Researcher: How does a small protein grip a surface where greasy side chains and tyrosine rings lie right beside positive charges? It has to cover the nonpolar parts while leaving each charge either water or a partner. That is the problem for an 83-residue minibinder at a mostly helical site on a PadR family transcriptional regulator from Desulfurococcus.

The target sequence is: MQLDEHEVARTRLLTAPSRMLVLMHLGARRKVDFIRAGLGAGTIYYNLILLEKAGLVRKSGNEYRLTSKGRKLAEALYGFLLKAKEILGDTTLQE

The starting binder is: SLDFIMKLIEGQPEEGFPPKDFKEVKKKLKTGLVQAVKEFPNASDLEIAEKVEEIVAKKIPDRQKDQLEFIMDDIMYKIEQAQ

Here is the predicted structure of the unmutated complex.
């Protein structure tokens, strides 16, 4: 069992910054990767600032990377979503 | 070209952006679109969007340039999905 990026971007079990951490765990590095997953431009803009300030993400050129702290949190959040999907069948919580 | 891209600009959500800067950038995007379509009447939608970004980037303060970039990345992605 694994999660695709659209499931991660849409889950109501996580807030937007946590969704972005998980997307980065799955390989998102550039703004377009978050857009392709389905996140809005303003959501991406605001939360990249938030995640950098929190020390979870750093910018390197045109790419964003998880820090050591960010990687640990992203792995935990990904594990949570996998367990949630296993229990619920669907993490979007929509009918 | 003009109607489609105008709808994409108008459909940009304000959420996540500083509201005053977002409104200023969105207004200049609409004006820049009219200019770009006039100057490049045979250009593709993607080429027009690139020209709009160039036009607007020259008319906004540095603090708004990142917001322009994020908005235009979204618009260009949506244009590519429509092709």
């Amino acid at each position: 069992m694994q999660l695709d990026e659209h499931e991660v971007a849409r889950t109501r079990l996580l807030t937007a910054p946590s969704r972005m951490l998980v997307l980065m765990h799955l390989g998102a590095r550039r703004k377009v990767d978050f857009i392709r997953a389905g996140l809005g431009a303003g959501t991406i803009y605001y939360n990249l600032i938030l995640l950098e300030k929190a020390g979870l993400v750093r910018k390197s050129g045109n790419e964003y990377r998880l820090t050591s702290k960010g990687r640990k949190l992203a792995e935990a959040l990904y594990g949570f979503l996998l367990k949630a999907k296993e229990i619920l069948g669907d993490t979007t919580l929509q009918e | 070209s003009l109607d489609f891209i105008m709808k994409l600009i108008e459909g940009q959500p304000e959420e996540g952006f500083p509201p005053k800067d977002f409104k200023e950038v969105k207004k200049k995007l609409k004006t820049g679109l009219v200019q770009a379509v006039k100057e490049f009447p045979n250009a593709s939608d993607l080429e027009i969007a690139e020209k709009v970004e160039e036009i607007v980037a020259k008319k906004i303060p540095d603090r708004q340039k990142d917001q322009l970039e994020f908005i235009m990345d979204d618009i260009m992605y949506k244009i590519e999905q429509a092709q």

Modeller: All the structures here are computed, and the effects on binding are estimates that no experiment has checked. At the start, a binder loop rests F17 and P18 against target Y45. The binder's fourth helix supplies Q67, E69, F70, D73 and Y77, which together span a surface including target Y45, K31, I35 and R36.

Researcher: What happens with D73W in that helix?

Modeller: Binder D73 forms a salt bridge with target K31. With tryptophan there, the design comes out behind the start in the prediction. It has no reliable placement on the target, so I can only infer that the bulky ring fails to make up for the lost charge pair.

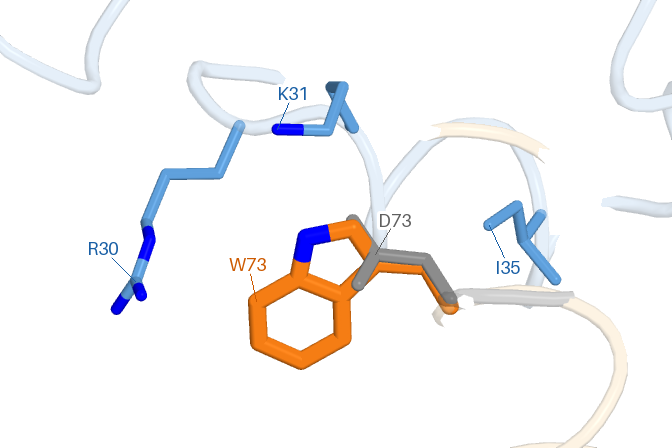
D73W overlaid on the earlier pose, with the old side chain gray, the new one orange, and target R30, K31 and I35 blue. Each close-up shows one of several predicted models, with close polar atoms joined by dashes; the text counts only contacts that most of the models share.

Researcher: And G16Q, in the binder's loop?

Modeller: G16 only grazes target G42, T43, Y45 and Y46. This design is far less likely to bind than the start, by the model, and its bound position is uncertain. Glutamine may disturb a loop shape that glycine allows, though no contacts are available to confirm that.

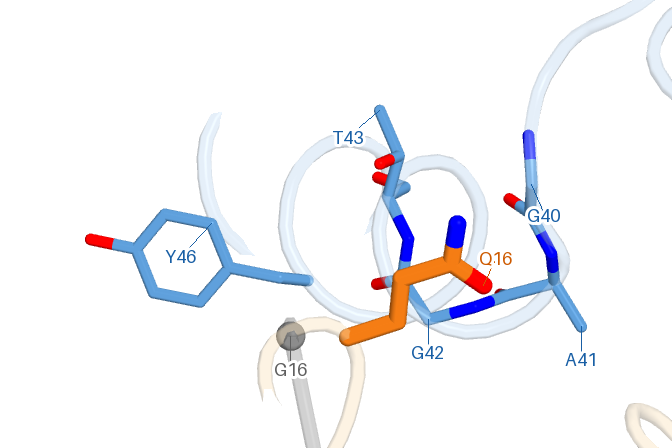
G16Q overlaid on the earlier pose, near target G40, A41, G42, T43 and Y46.

Researcher: What does P18Y do, further along the loop?

Modeller: Binder P18 lies against target Y45. The modelled interaction gets much weaker, and no dependable complex emerges. Proline both restrains the backbone and offers a compact surface to an aromatic ring, and tyrosine probably cannot reproduce that combination.

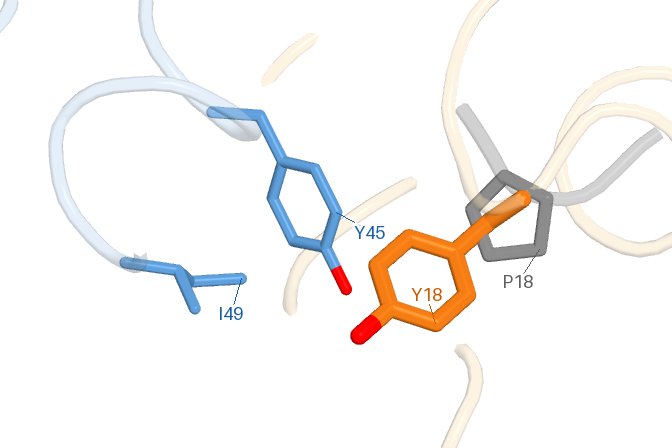
P18Y placed on the earlier pose, beside target Y45 and I49.

Researcher: How about Q12S?

Modeller: Q12, also in a binder loop, just brushes target A41. Serine underperforms the start badly in silico, leaving the docking unresolved. So faint a contact does not explain so large a loss. Perhaps the glutamine helps organize the loop itself.

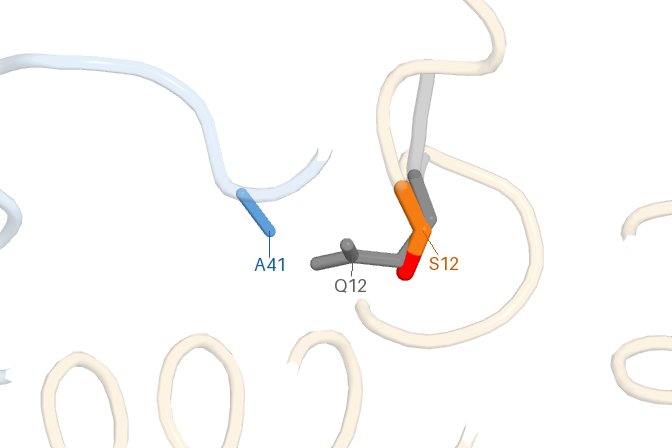
Q12S superimposed on the earlier pose, with target A41.

Researcher: What if the loop takes a charge, with F17K?

Modeller: Binder F17 covers target A41, G42 and Y45. The lysine design falls far behind the start in the prediction, with no trustworthy binding arrangement. Alanine and glycine leave a shallow surface on which a ring can lie, and a flexible, charged chain is presumably a poor substitute.

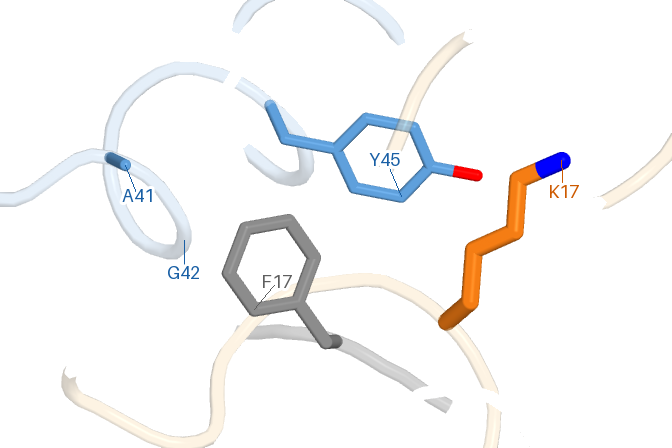
F17K overlaid on the earlier pose, facing target A41, G42 and Y45.

Researcher: Back on the fourth helix, what about D73N?

Modeller: This swaps the aspartate paired with target K31 for a neutral amide of similar size. By the model, binding becomes far less likely, and the binder's placement is unclear. Asparagine probably gives up the charge attraction while adding little nonpolar surface in return.

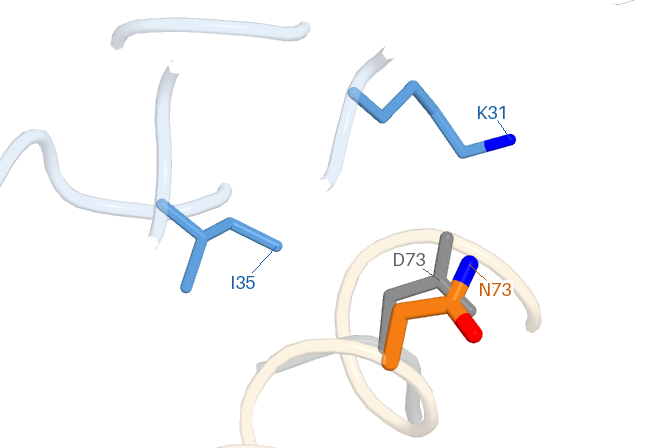
D73N placed on the earlier pose, near target K31 and I35.

Researcher: And D73I at the same position?

Modeller: Again the edit removes the salt bridge to target K31. This design outperforms the start in silico and becomes the best design so far. Binder I73 packs against target K31 and V32, and neighbouring binder D74 now meets target I35. Lysine has a hydrocarbon stem beneath its charge, so the bridge appears replaceable by nonpolar packing of suitable size. Asparagine may be too polar for that, and tryptophan too large.

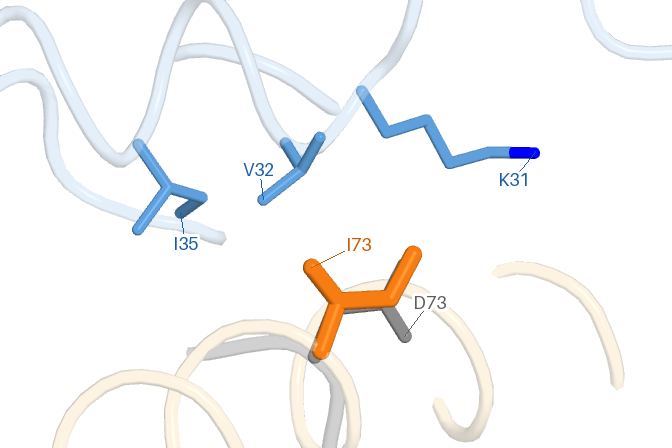
D73I with target K31, V32 and I35.

Researcher: With D73I carried forward, what does E15Q do?

Modeller: E15, in the binder loop, lightly touches target G42 and T43. The prediction is about level with the best design so far, so the edit is not kept. Q15 makes no lasting contact with the target, suggesting that the charge at this peripheral position matters little.

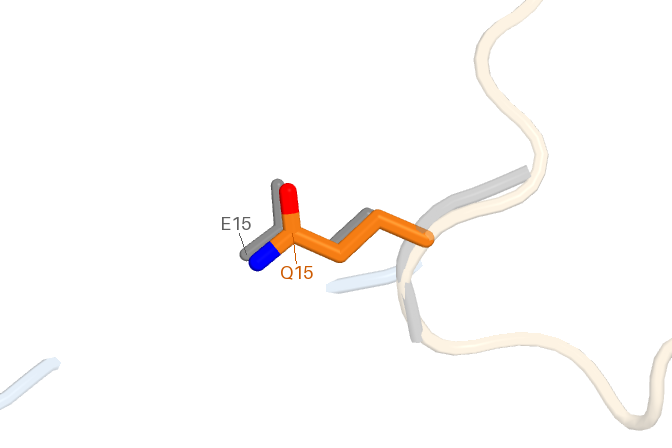
E15Q, with no target residue close enough to be drawn.

Researcher: What about F70D?

Modeller: Binder F70 projects from the fourth helix onto target K31, I44, Y45 and L48. Aspartate makes the modelled interaction much weaker, and no convincing complex forms. Even with a lysine nearby, stripping water from a carboxylate to set it on this largely nonpolar patch is likely to be costly.

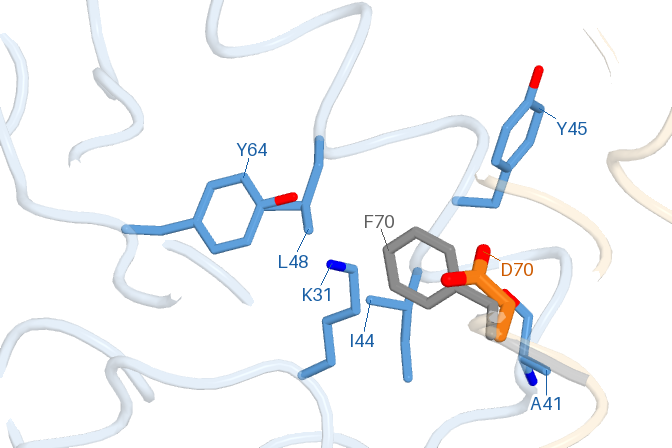
F70D overlaid on the earlier pose, among target K31, A41, I44, Y45, L48 and Y64.

Researcher: How does F70P compare with the best design so far?

Modeller: It takes the same ring away from target K31, I44, Y45 and L48, and it comes out behind in the prediction. The binder sits differently, with P70 contacting only target Y45. Proline is nonpolar but lacks the backbone hydrogen used in helical bonding, so it may distort this stretch.

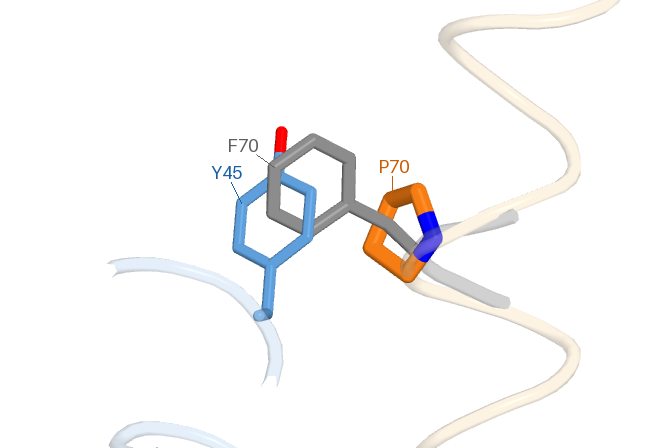
F70P beside target Y45, with the old binder laid onto the new pose.

Researcher: And D66I, a helical turn earlier?

Modeller: In the best design so far, binder D66 leans on target Y45. The isoleucine version underperforms in silico. I66 still meets that tyrosine, but the binder adopts another pose. The retained contact does not explain the loss, although the aspartate's charge may help orient the binder near the target's lysines.

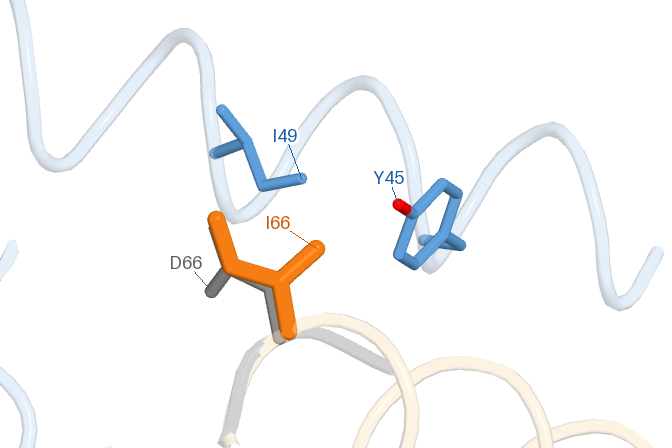
D66I near target Y45 and I49, with the old binder laid onto the new pose.

Researcher: What comes of E69Y?

Modeller: Binder E69, on the fourth helix, both lies along target K31 and forms a salt bridge with it. Tyrosine leaves the design far less likely to bind, by the model, with no well-defined pose. Since D73 is already gone, this acid may be an especially important partner for the lysine.

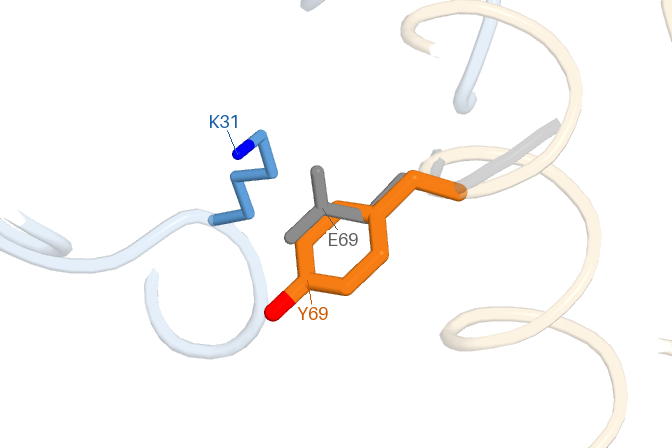
E69Y superimposed on the earlier pose, with target K31.

Researcher: Returning to the loop, what about G16M?

Modeller: Binder G16 still skims target G42, T43, Y45 and Y46. The design performs about the same in silico, and glycine stays. The pose changes, and M16 has no persistent target contact. Glycine is therefore not strictly required. G16Q belongs to a design without D73I, so the contrast could reflect either the side chain or the background.

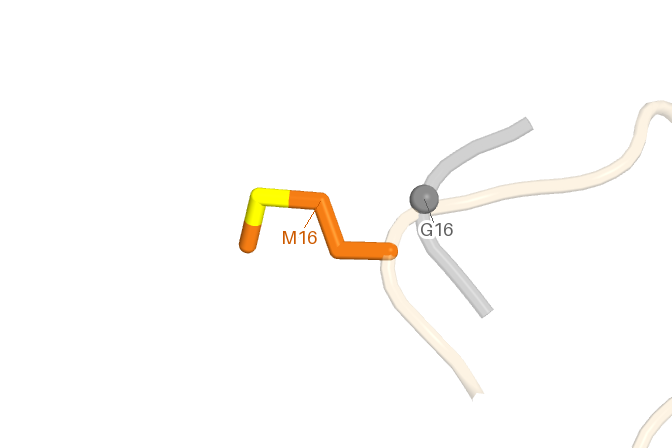
G16M, with the old binder laid onto the new pose and no target residue near enough to draw.

Researcher: What does E69P do?

Modeller: It removes the glutamate's packing and charge pairing with target K31. The design lands far behind in the prediction, without a settled position on the target. Proline could disrupt the helix, but the missing acid, shared with E69Y, may be enough.

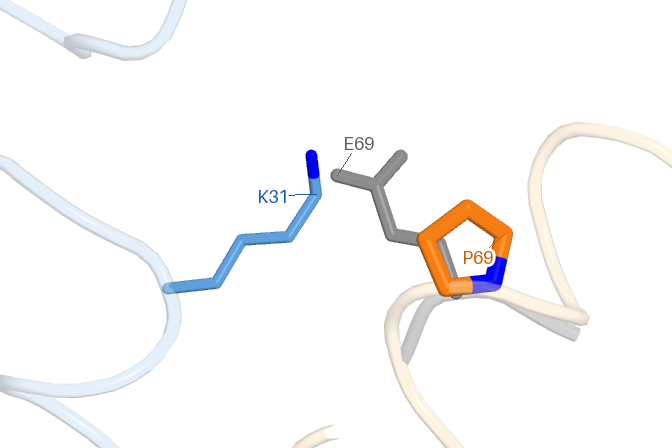
E69P placed on the earlier pose, beside target K31.

Researcher: And E69A?

Modeller: The same partner of target K31 is now trimmed to a methyl group. The modelled interaction again gets much weaker, and no reliable pose results. Alanine is small and comfortable in helices, so neither bulk nor backbone strain accounts for every result here. Loss of the glutamate's interaction with the lysine is the simplest common explanation.

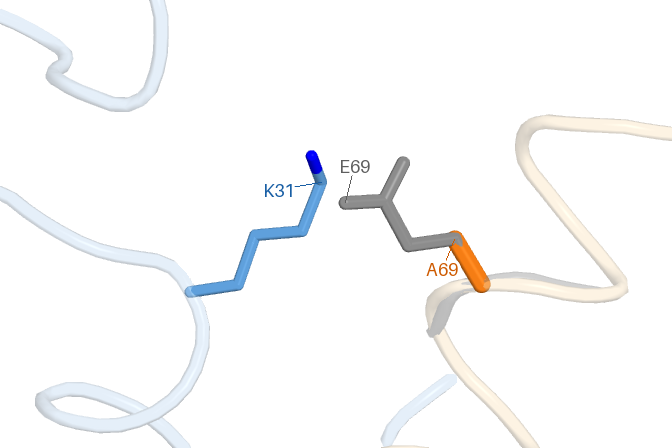
E69A overlaid on the earlier pose, with target K31.

Researcher: What about Q67M?

Modeller: Binder Q67, on the fourth helix, rests against target Y45. With methionine the design is more likely to bind, by the model, making Q67M/D73I the best design so far. Yet M67 only grazes that tyrosine, so the contacts do not explain the gain. Methionine may favor the helix or be easier to shield from water.

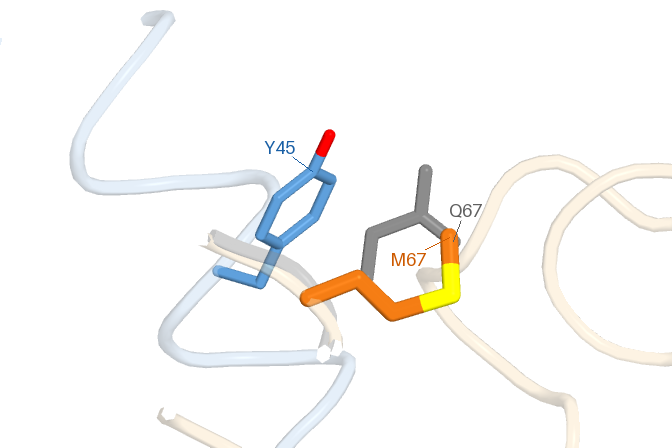
Q67M beside target Y45.

Researcher: On that background, what does P18G do?

Modeller: The loop's P18 is still lying against target Y45. Glycine underperforms by a wide margin in silico. G18 has no steady hold on the target, although binder M67 now packs against the tyrosine. With both a larger and a smaller replacement faring poorly, proline's particular shape and rigidity seem to matter.

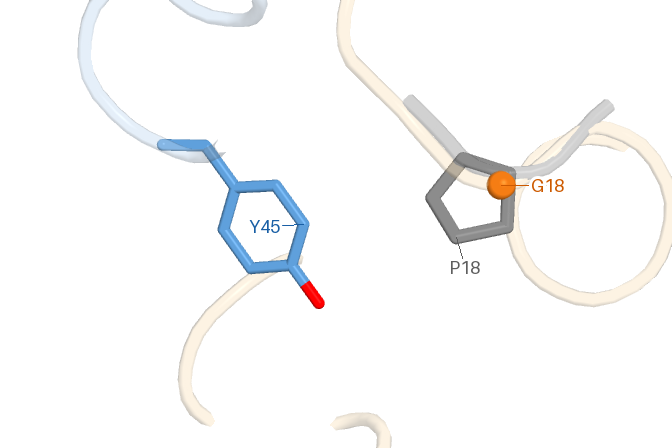
P18G with target Y45.

Researcher: And K23Q?

Modeller: K23 sits in the binder's second helix and makes no sustained contact with the target. The modelled interaction is essentially unchanged, and the edit is not carried forward. Q23 makes no such contact either, as fits a position outside the interface.

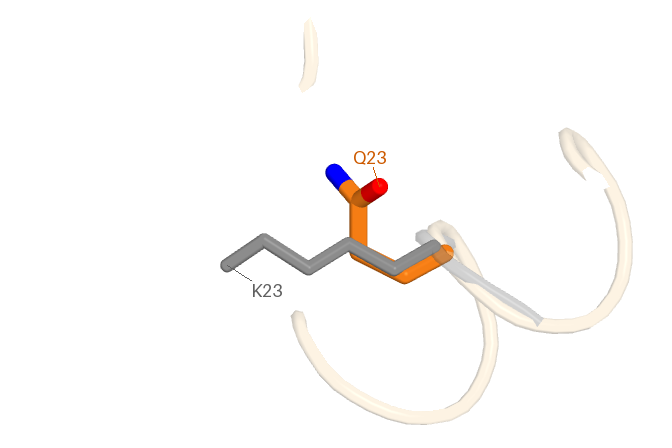
K23Q, with no target residue within drawing range.

Researcher: What happens with F70V?

Modeller: The edit replaces the ring that spans target K31, I44, Y45 and L48 with a small, branched side chain. It comes out far ahead of the best design so far in the prediction and is kept. V70 retains target K31, I44 and Y45, loses L48 and picks up A41. Binder D66 and M67 also gain packing against target Y45. Valine may let the helix settle more snugly, staying nonpolar without aspartate's charge or proline's backbone constraint.

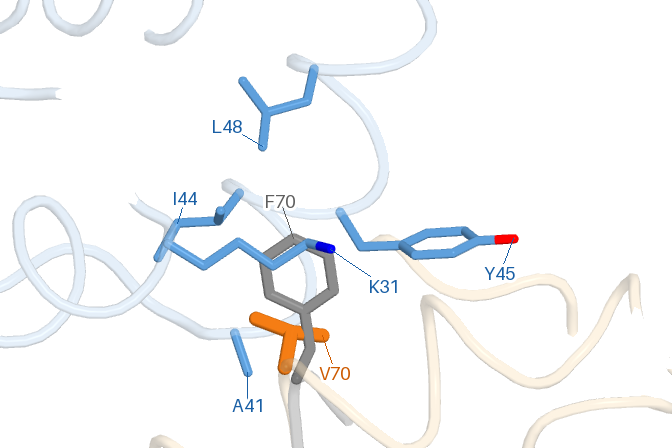
F70V among target K31, A41, I44, Y45 and L48.

Researcher: Which design is best overall?

Modeller: Q67M/F70V/D73I, which is far more likely to bind than the start, by the model, and has a confidently predicted interface.

Its sequence is: SLDFIMKLIEGQPEEGFPPKDFKEVKKKLKTGLVQAVKEFPNASDLEIAEKVEEIVAKKIPDRQKDMLEVIMIDIMYKIEQAQ

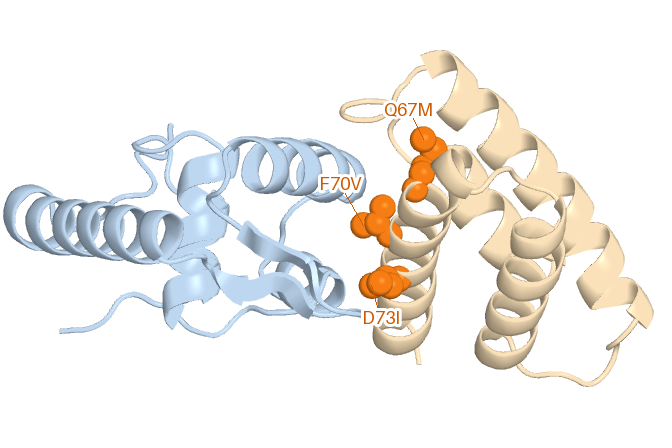
The whole final complex, with the target pale blue, the binder pale orange, and the side chains changed by Q67M/F70V/D73I as orange spheres.

Researcher: So what does this target want from a binder?

Modeller: The predictions favor a loop and a helix that meet around target Y45. In the binder loop, they favor an aromatic F17 over target A41, G42 and Y45, with a rigid P18 alongside. On the helix, they favor modestly sized nonpolar side chains: M67 against target Y45, V70 against target K31, A41, I44 and Y45, and I73 against target K31, V32 and I35.

Acids complete that surface. Binder E69 pairs with target K31, and in the final design binder D66 bridges to target K31 and K59 while touching Y45. Binder D74 meets target I35 and A41, and binder Y77 covers target I35 and R36, though no edit probes either position.

The predictions disfavor removing the acids at binder positions 66 and 69, putting lysine at 17, replacing proline at 18, placing aspartate or proline at 70, or using tryptophan or asparagine at 73. They tolerate glutamine at 15 and 23, but argue for care at 12 and 16, where a residue that hardly meets the target can still matter greatly to predicted binding.